# A nanobody against methylthioribose-1-phosphate isomerase

The nanobody covers a patch of bacterial methylthioribose-1-phosphate isomerase where nonpolar side chains from a helix, a strand and nearby loops lie among acidic and polar groups. Structures and binding effects here are model predictions, and experiments might show otherwise.

Target sequence: MILGGDRVAANGDVANKLGTFALSVICKAYGVPFYSVVPVSTIDFSINDGSAIPIEEREAEEVTHVQGVQVAPSGMQVYNPAFDVTPHQNITGIITEKGIMYPPFKENIERIRNGETL

Starting nanobody: EVQLVESGGGLVEAGGSLRLSCVASGLTALIFGMAWFRQVPGQEREFVSHISWFYPDTYYADSVKGRFTISRDNAKNAMYLQMNELKPDDTAVYYCAAVVRYISRRDRPENYNFWGQGTQVTVSS

Backbone model:
Amino acid sequence: MILGGDRVAANGDVANKLGTFALSVICKAYGVPFYSVVPVSTIDFSINDGSAIPIEEREAEEVTHVQGVQVAPSGMQVYNPAFDVTPHQNITGIITEKGIMYPPFKENIERIRNGETL
Amino acid sequence: EVQLVESGGGLVEAGGSLRLSCVASGLTALIFGMAWFRQVPGQEREFVSHISWFYPDTYYADSVKGRFTISRDNAKNAMYLQMNELKPDDTAVYYCAAVVRYISRRDRPENYNFWGQGTQVTVSS
Repeated sequence: MILGGDRVAANGDVANKLGTFALSVICKAYGVPFYSVVPVSTIDFSINDGSAIPIEEREAEEVTHVQGVQVAPSGMQVYNPAFDVTPHQNITGIITEKGIMYPPFKENIERIRNGETL
Repeated sequence: EVQLVESGGGLVEAGGSLRLSCVASGLTALIFGMAWFRQVPGQEREFVSHISWFYPDTYYADSVKGRFTISRDNAKNAMYLQMNELKPDDTAVYYCAAVVRYISRRDRPENYNFWGQGTQVTVSS
């Protein structure tokens, strides 16, 4: 299984589109290798793990309005998340233009941060 | 599918303590976080506490901070709520809930995918 990623934390946790975490669980249960393909620029070296990845929820208006016209009841609380978090424990490898990282991801991400090849 | 079973409820005098347990079964690898909610008849479910399944983060409603402690044992697929300094206002049915993805609004019942049947906690004055 090969998917993209929107942000990678320093420990190898990956933010990607909704449903990515559940897919990683399914892949692990069936012994299917699970890879994230990202450019090195997707790695945020200042974020230690996936709990610290900024979750920007889409504005409620994207769900309650069409072209600026309200189509849902006023005061309705909505949850509109932009991405999902996959823990590094469910990731087989992270593929970058600098090479493929395998566990331990933290050490290999530090090597990339320092300009080393994999 | 994830099944959740609560236990540890009962009758206790004000100022006493109880420990609630929630054991998960089924597709427990889907669990990303777990929470306690409580409900008094005629009221909406109220958030009590949340624990992340992969990170050390814990969250509490203001009304229980300093009195309640949430914890987990991932090997047993279990979550716990230690309730100290119990007050009559803590009387409710306590529900275990689980979420199968990252959520930022942990205090919203609608964000949780699986629920237990609840356990009654009654605090007498």

Residues are numbered sequentially along each chain, without an antibody numbering scheme. Every substitution is in the binder, and each mutant is made from and compared with the current lead, initially the starting nanobody.

## The helix face and the aromatic contacts

The first mutant combines L30S and R108E. Binder Leu30, in CDR1, rests on the target's helical Ala22 and Val25, while Arg108, in CDR3, hydrogen-bonds to target Gln77. The result is a large predicted loss, with no reliable binding pose. Serine's smaller nonpolar surface or the charge reversal could be responsible.

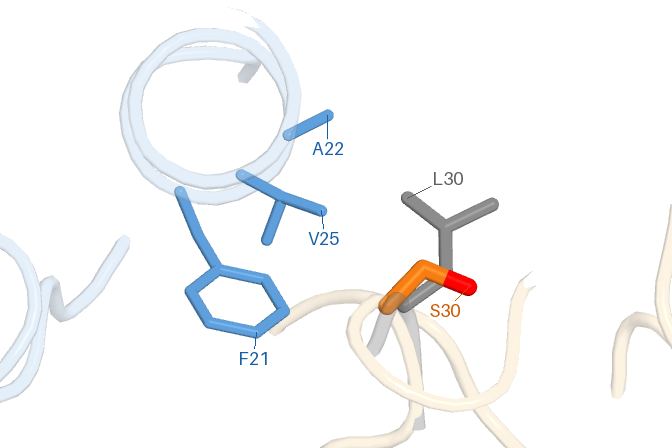
L30S overlaid on the earlier pose near target Phe21, Ala22 and Val25, with the old side chain gray, the new orange and the target blue. In every panel, a dashed line is a polar contact in that particular model; the discussion ignores those that don't recur across predictions.

Y55F and Y102F each remove a hydroxyl. Binder Tyr55, in CDR2, hydrogen-bonds to target Asp13 and lies along Asp49, Gly50 and Ser51; Tyr102, in CDR3, meets target Ile55 and Val85. This mutant is expected to be a much weaker binder. Its placement is uncertain, but phenylalanine cannot make the Asp13 bond, a plausible cause.

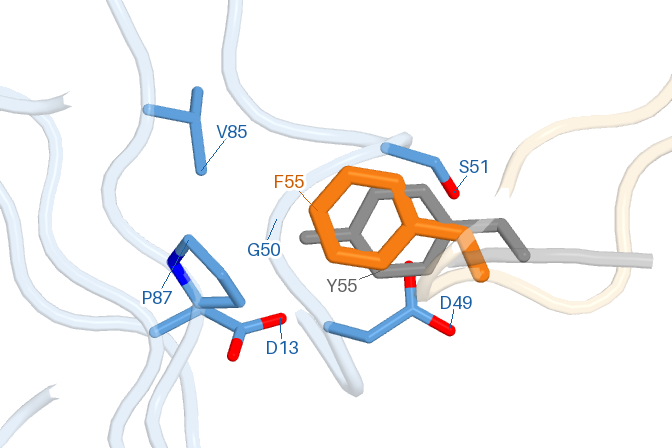
Y55F with target Asp13, Asp49, Gly50 and Ser51.

F54Y alters the CDR2 ring against target Phe21 and Pro87, and Y102L replaces the ring against Ile55 and Val85. Together they give a predicted gain and become the current lead. Both positions keep their partners, and binder Leu102 also reaches target Ser51. A branched aliphatic side chain may fit this site better, though the added hydroxyl at 54 could also contribute.

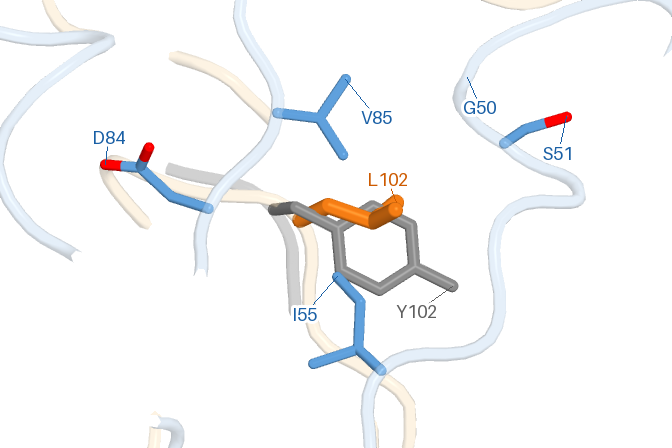
Y102L with target Ser51, Ile55 and Val85.

L30F enlarges the binder residue on target Ala22 and Val25, while D57L replaces a CDR2 aspartate that grazes target Ser51. The pair is expected to reduce affinity sharply, and no dependable pose emerges. A rigid ring may be too bulky against the helix, or leucine may be ill suited to position 57.

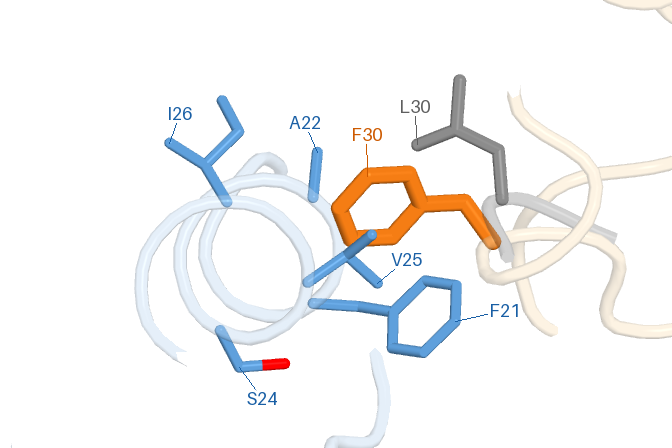
L30F overlaid on the earlier pose near target Phe21, Ala22 and Val25.

## CDR3 and the polar rim

R105Y and R108F exchange two CDR3 arginines for aromatics. In the current lead, these only brush target Glu57 and Gln77, respectively. A large loss is predicted. Binder Tyr105 skims target Glu61, and Phe108 finds no lasting partner. Such light contacts explain little, although removing positive charge near acidic residues may matter.

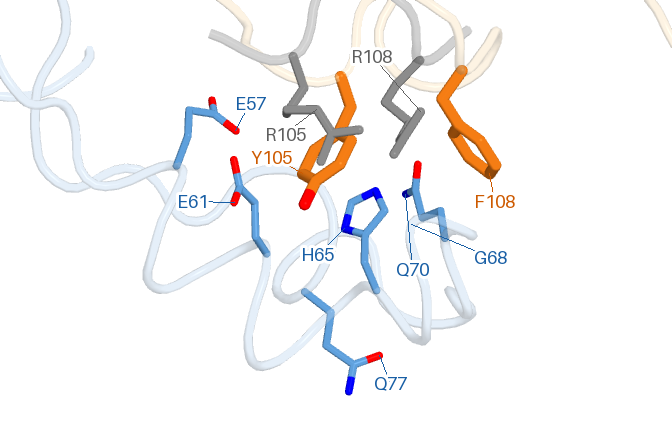
R105Y and R108F with target Glu57, Glu61 and Gln77.

A29E, W53R and S104Q come together. Binder Ala29 lightly touches target Phe21 and Val25, Trp53 has no stable contact, and Ser104 hydrogen-bonds to target Glu57. The mutant is expected to be a stronger binder, and all three substitutions are carried forward. Glu29 stays marginal, Arg53 remains unengaged, and Gln104 trades the Glu57 bond for contact with target Ile55. Binder Phe32 loses target Val85, and Leu102 loses Ser51. Glutamine's reach may help, but the contacts do not clearly explain the gain.

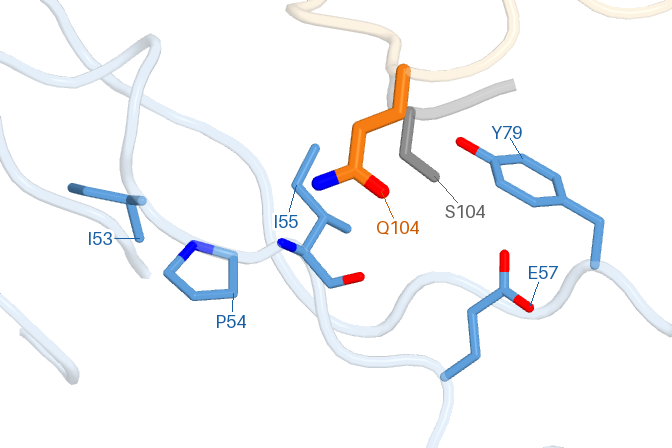
S104Q with target Ile53, Ile55 and Glu57.

## Around target Phe21 and Asp13

F32I and Y54H change two binder rings that both lie against target Phe21 and Pro87. They bring a large predicted loss and leave the pose unresolved. Isoleucine lacks a flat face, and histidine is smaller and more polar than tyrosine, so either could loosen this nonpolar cluster.

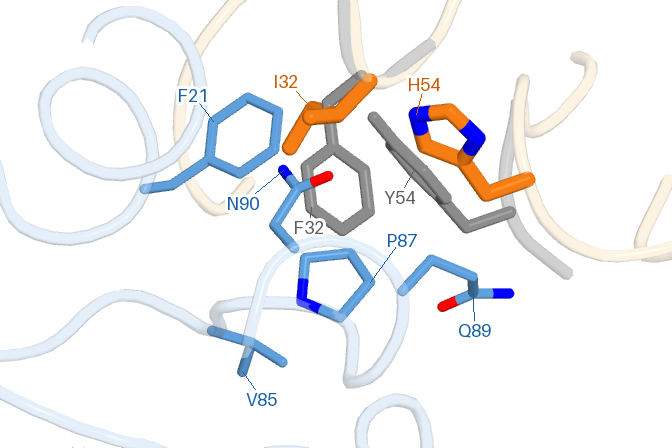
F32I and Y54H overlaid on the earlier pose near target Phe21 and Pro87.

Y55V replaces the binder's partner for target Asp13, and N111D changes a CDR3 asparagine at the edge of target Tyr79. Affinity is expected to fall steeply, with no trustworthy pose. Valine can neither reach nor bond as tyrosine does, and the new aspartate may be unwelcome near target Glu57.

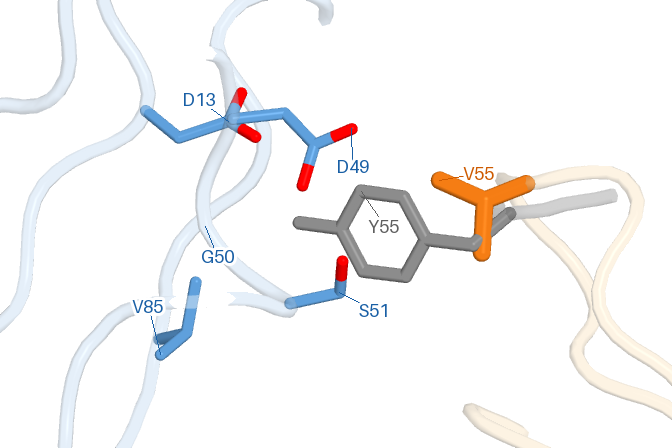
Y55V overlaid on the earlier pose near target Asp13, Gly50 and Ser51.

E29S and F32S put serines in CDR1, where Glu29 grazes target Phe21 and Val25 and Phe32 leans on Phe21 and Pro87. A much weaker binder is expected. The nanobody docks differently, with Ser32 against target Gly31 and Ser29 making no persistent contact. The shift suggests that the Phe32 ring helps set the original orientation.

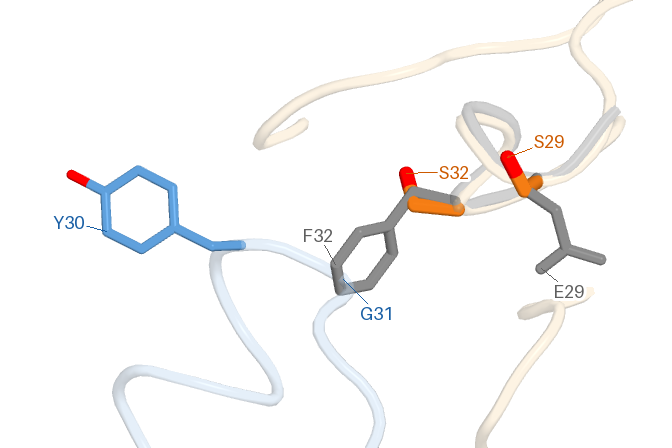
F32S and E29S with target Tyr30 and Gly31, the old binder overlaid on the new pose.

## Target Tyr79 and the neighboring contacts

D57P changes a binder residue now without steady contact, and N111R lengthens the one brushing target Tyr79. These substitutions are expected to enhance affinity, and the mutant becomes the current lead. Arg111 lies against Tyr79 and forms a salt bridge with target Glu57, while Pro57 stays unengaged. Binder Leu102 regains target Ser51, and Arg108 loses its bond to Gln77. The new charge pair is a likely reason, though proline may also stiffen CDR2.

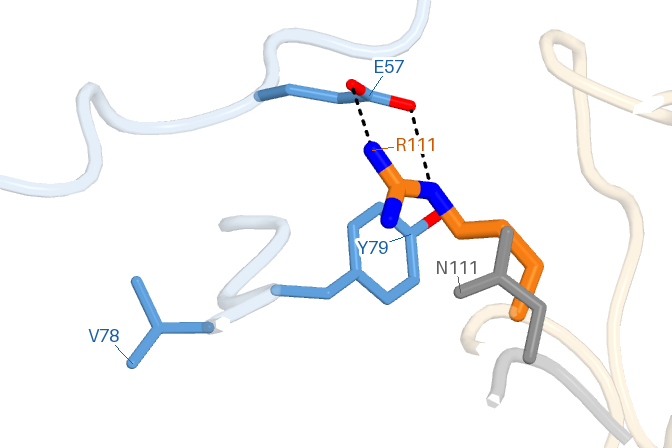
N111R with target Glu57 and Tyr79.

L30N, Y55S and R105K alter the binder's contact with target Ala22 and Val25, its bond to Asp13, and its light touch on Glu57, respectively. The predicted loss is large, and the binder cannot be placed with confidence. Lysine keeps the charge, so suspicion falls on the polar asparagine and on serine, whose hydroxyl probably falls short of Asp13.

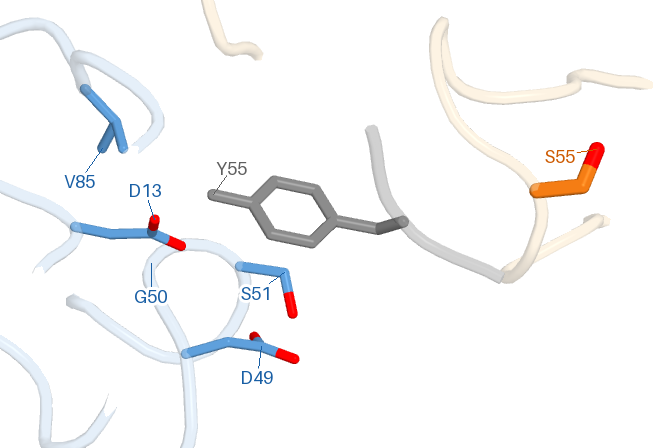
Y55S overlaid on the earlier pose near target Asp13, Gly50 and Ser51.

## The site between target Ile55 and Val85

E29L, L102R and R111S are combined next. Binder Glu29 skirts target Phe21 and Val25, Leu102 sits against Ser51, Ile55 and Val85, and Arg111 engages Glu57 and Tyr79. The trio is expected to reduce affinity greatly, and no reliable pose is found. Serine cannot keep the salt bridge, and arginine at 102 may be costly to bury among nonpolar groups.

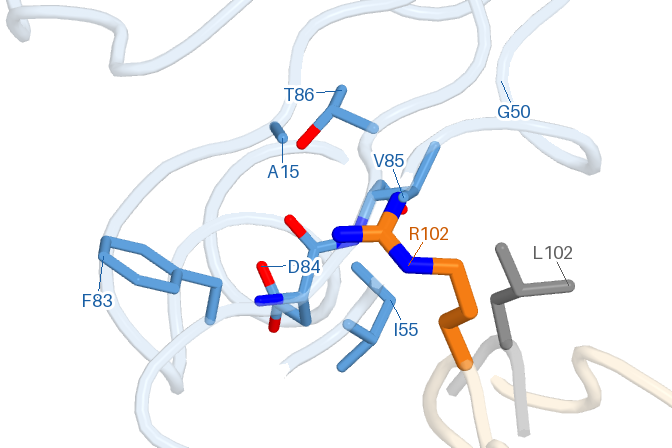
L102R overlaid on the earlier pose near target Ile55, Asp84 and Val85.

L102K replaces the same leucine, and R105E reverses a binder charge that just reaches target Glu57. This mutant is expected to be a weaker binder. Lys102 keeps the leucine's partners, adds target Gly50 and hydrogen-bonds to the backbone of target Ile53, while binder Gln104 loses the bond it makes to that backbone in the current lead. Glu105 sits close to Glu57, so repulsion may outweigh lysine's added contacts.

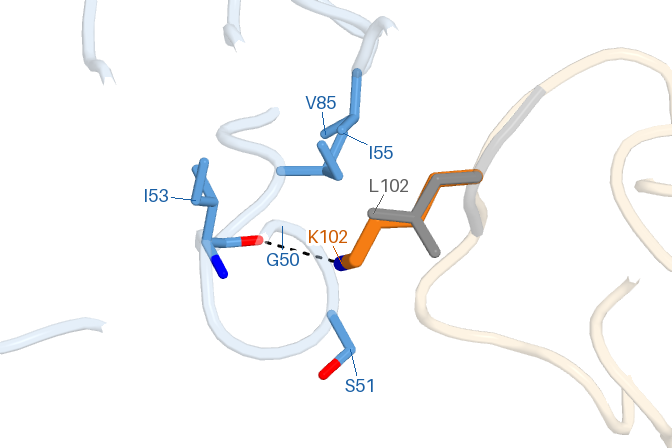
L102K with target Gly50, Ser51, Ile53, Ile55 and Val85.

L102Y restores the original ring against target Ser51, Ile55 and Val85, while Q104G removes the side chain that engages Ile53 and Ile55. The outcome is a large predicted loss. Tyr102 retains its neighbors and bonds to the Ser51 backbone, but Gly104 makes no stable contact. Lost glutamine contacts and a more flexible loop may be to blame, as may a poorer fit for tyrosine.

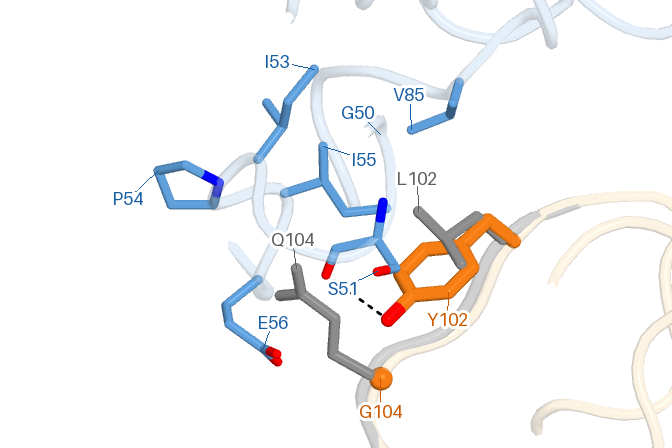
L102Y and Q104G with target Ser51, Ile53, Ile55 and Val85.

## Target Asp13 and the adjoining loops

Y55Q changes the binder residue that bonds to target Asp13, and R101K changes a CDR3 arginine resting on target Leu18. Affinity is expected to drop markedly, and the pose is uncertain. Glutamine can donate a hydrogen bond but has no ring to lay along target Gly50 and Ser51; lysine may also cover Leu18 less well.

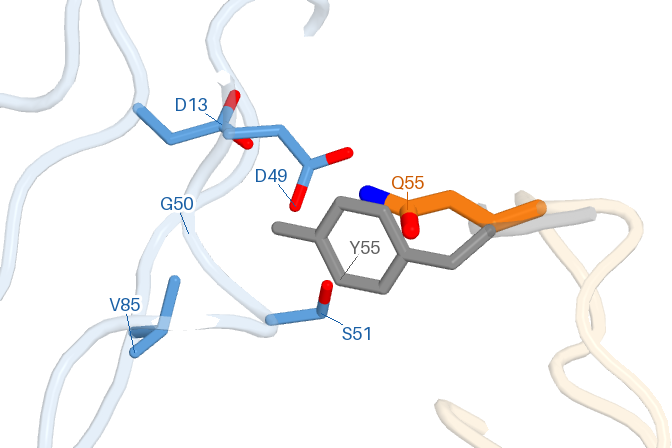
Y55Q overlaid on the earlier pose near target Asp13, Gly50 and Ser51.

F32R, Y55F and R111N replace the binder's ring on target Phe21 and Pro87, its hydroxyl at Asp13, and its salt bridge to Glu57. A far weaker binder is expected, with no dependable placement. Three separate contacts are disturbed at once, so their shares cannot be assigned.

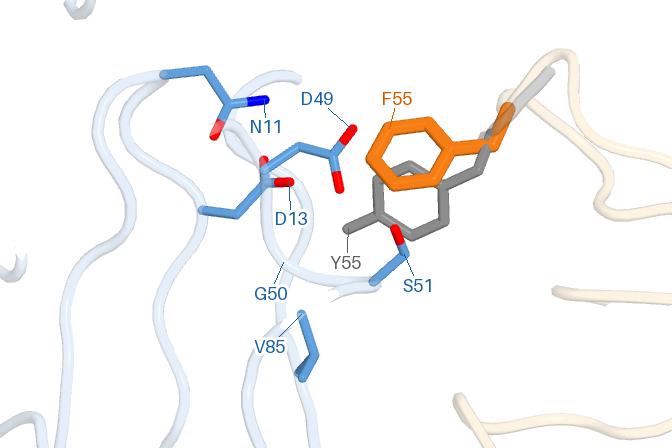
Y55F overlaid on the earlier pose near target Asp13, Asp49, Gly50 and Ser51.

## What the surface asks of a binder

The best design overall is the lead that gained D57P and N111R, and it also carries A29E, W53R, F54Y, Y102L and S104Q. It shows a large predicted gain over the starting nanobody, with a confidently modelled interface.

Final nanobody: EVQLVESGGGLVEAGGSLRLSCVASGLTELIFGMAWFRQVPGQEREFVSHISRYYPPTYYADSVKGRFTISRDNAKNAMYLQMNELKPDDTAVYYCAAVVRLIQRRDRPERYNFWGQGTQVTVSS

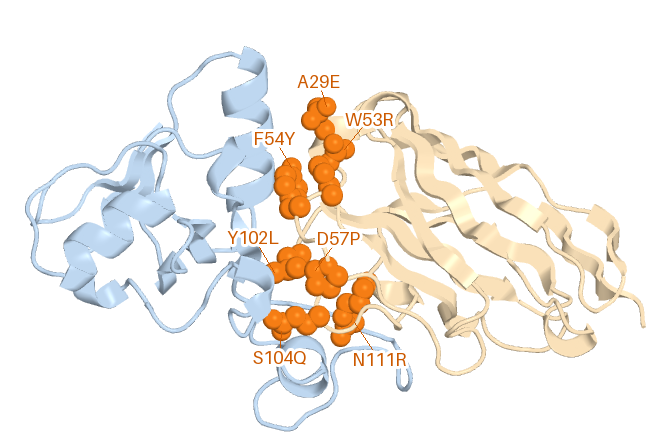
The whole final complex, with the target pale blue, the binder pale orange and side chains that differ from the start as orange spheres.

The predictions favor leucine at binder position 30 against target Ala22 and Val25, and aromatic rings at 32 and 54 against Phe21 and Pro87. At binder position 55 they favor tyrosine, whose ring follows target Asp49 to Ser51 while its hydroxyl reaches Asp13. Every mutant that replaces it shows a large predicted loss.

In CDR3, they favor Arg101 on target Leu18, a compact nonpolar Leu102 against target Ile55 and Val85, Gln104 reaching the target Ile53 backbone, and Arg111 spanning target Glu57 and Tyr79. They discourage small or polar replacements in the aromatic cluster, charge at binder position 102, and acidic side chains near target Glu57. Because every mutant carries several substitutions, each preference is an inference from combined changes.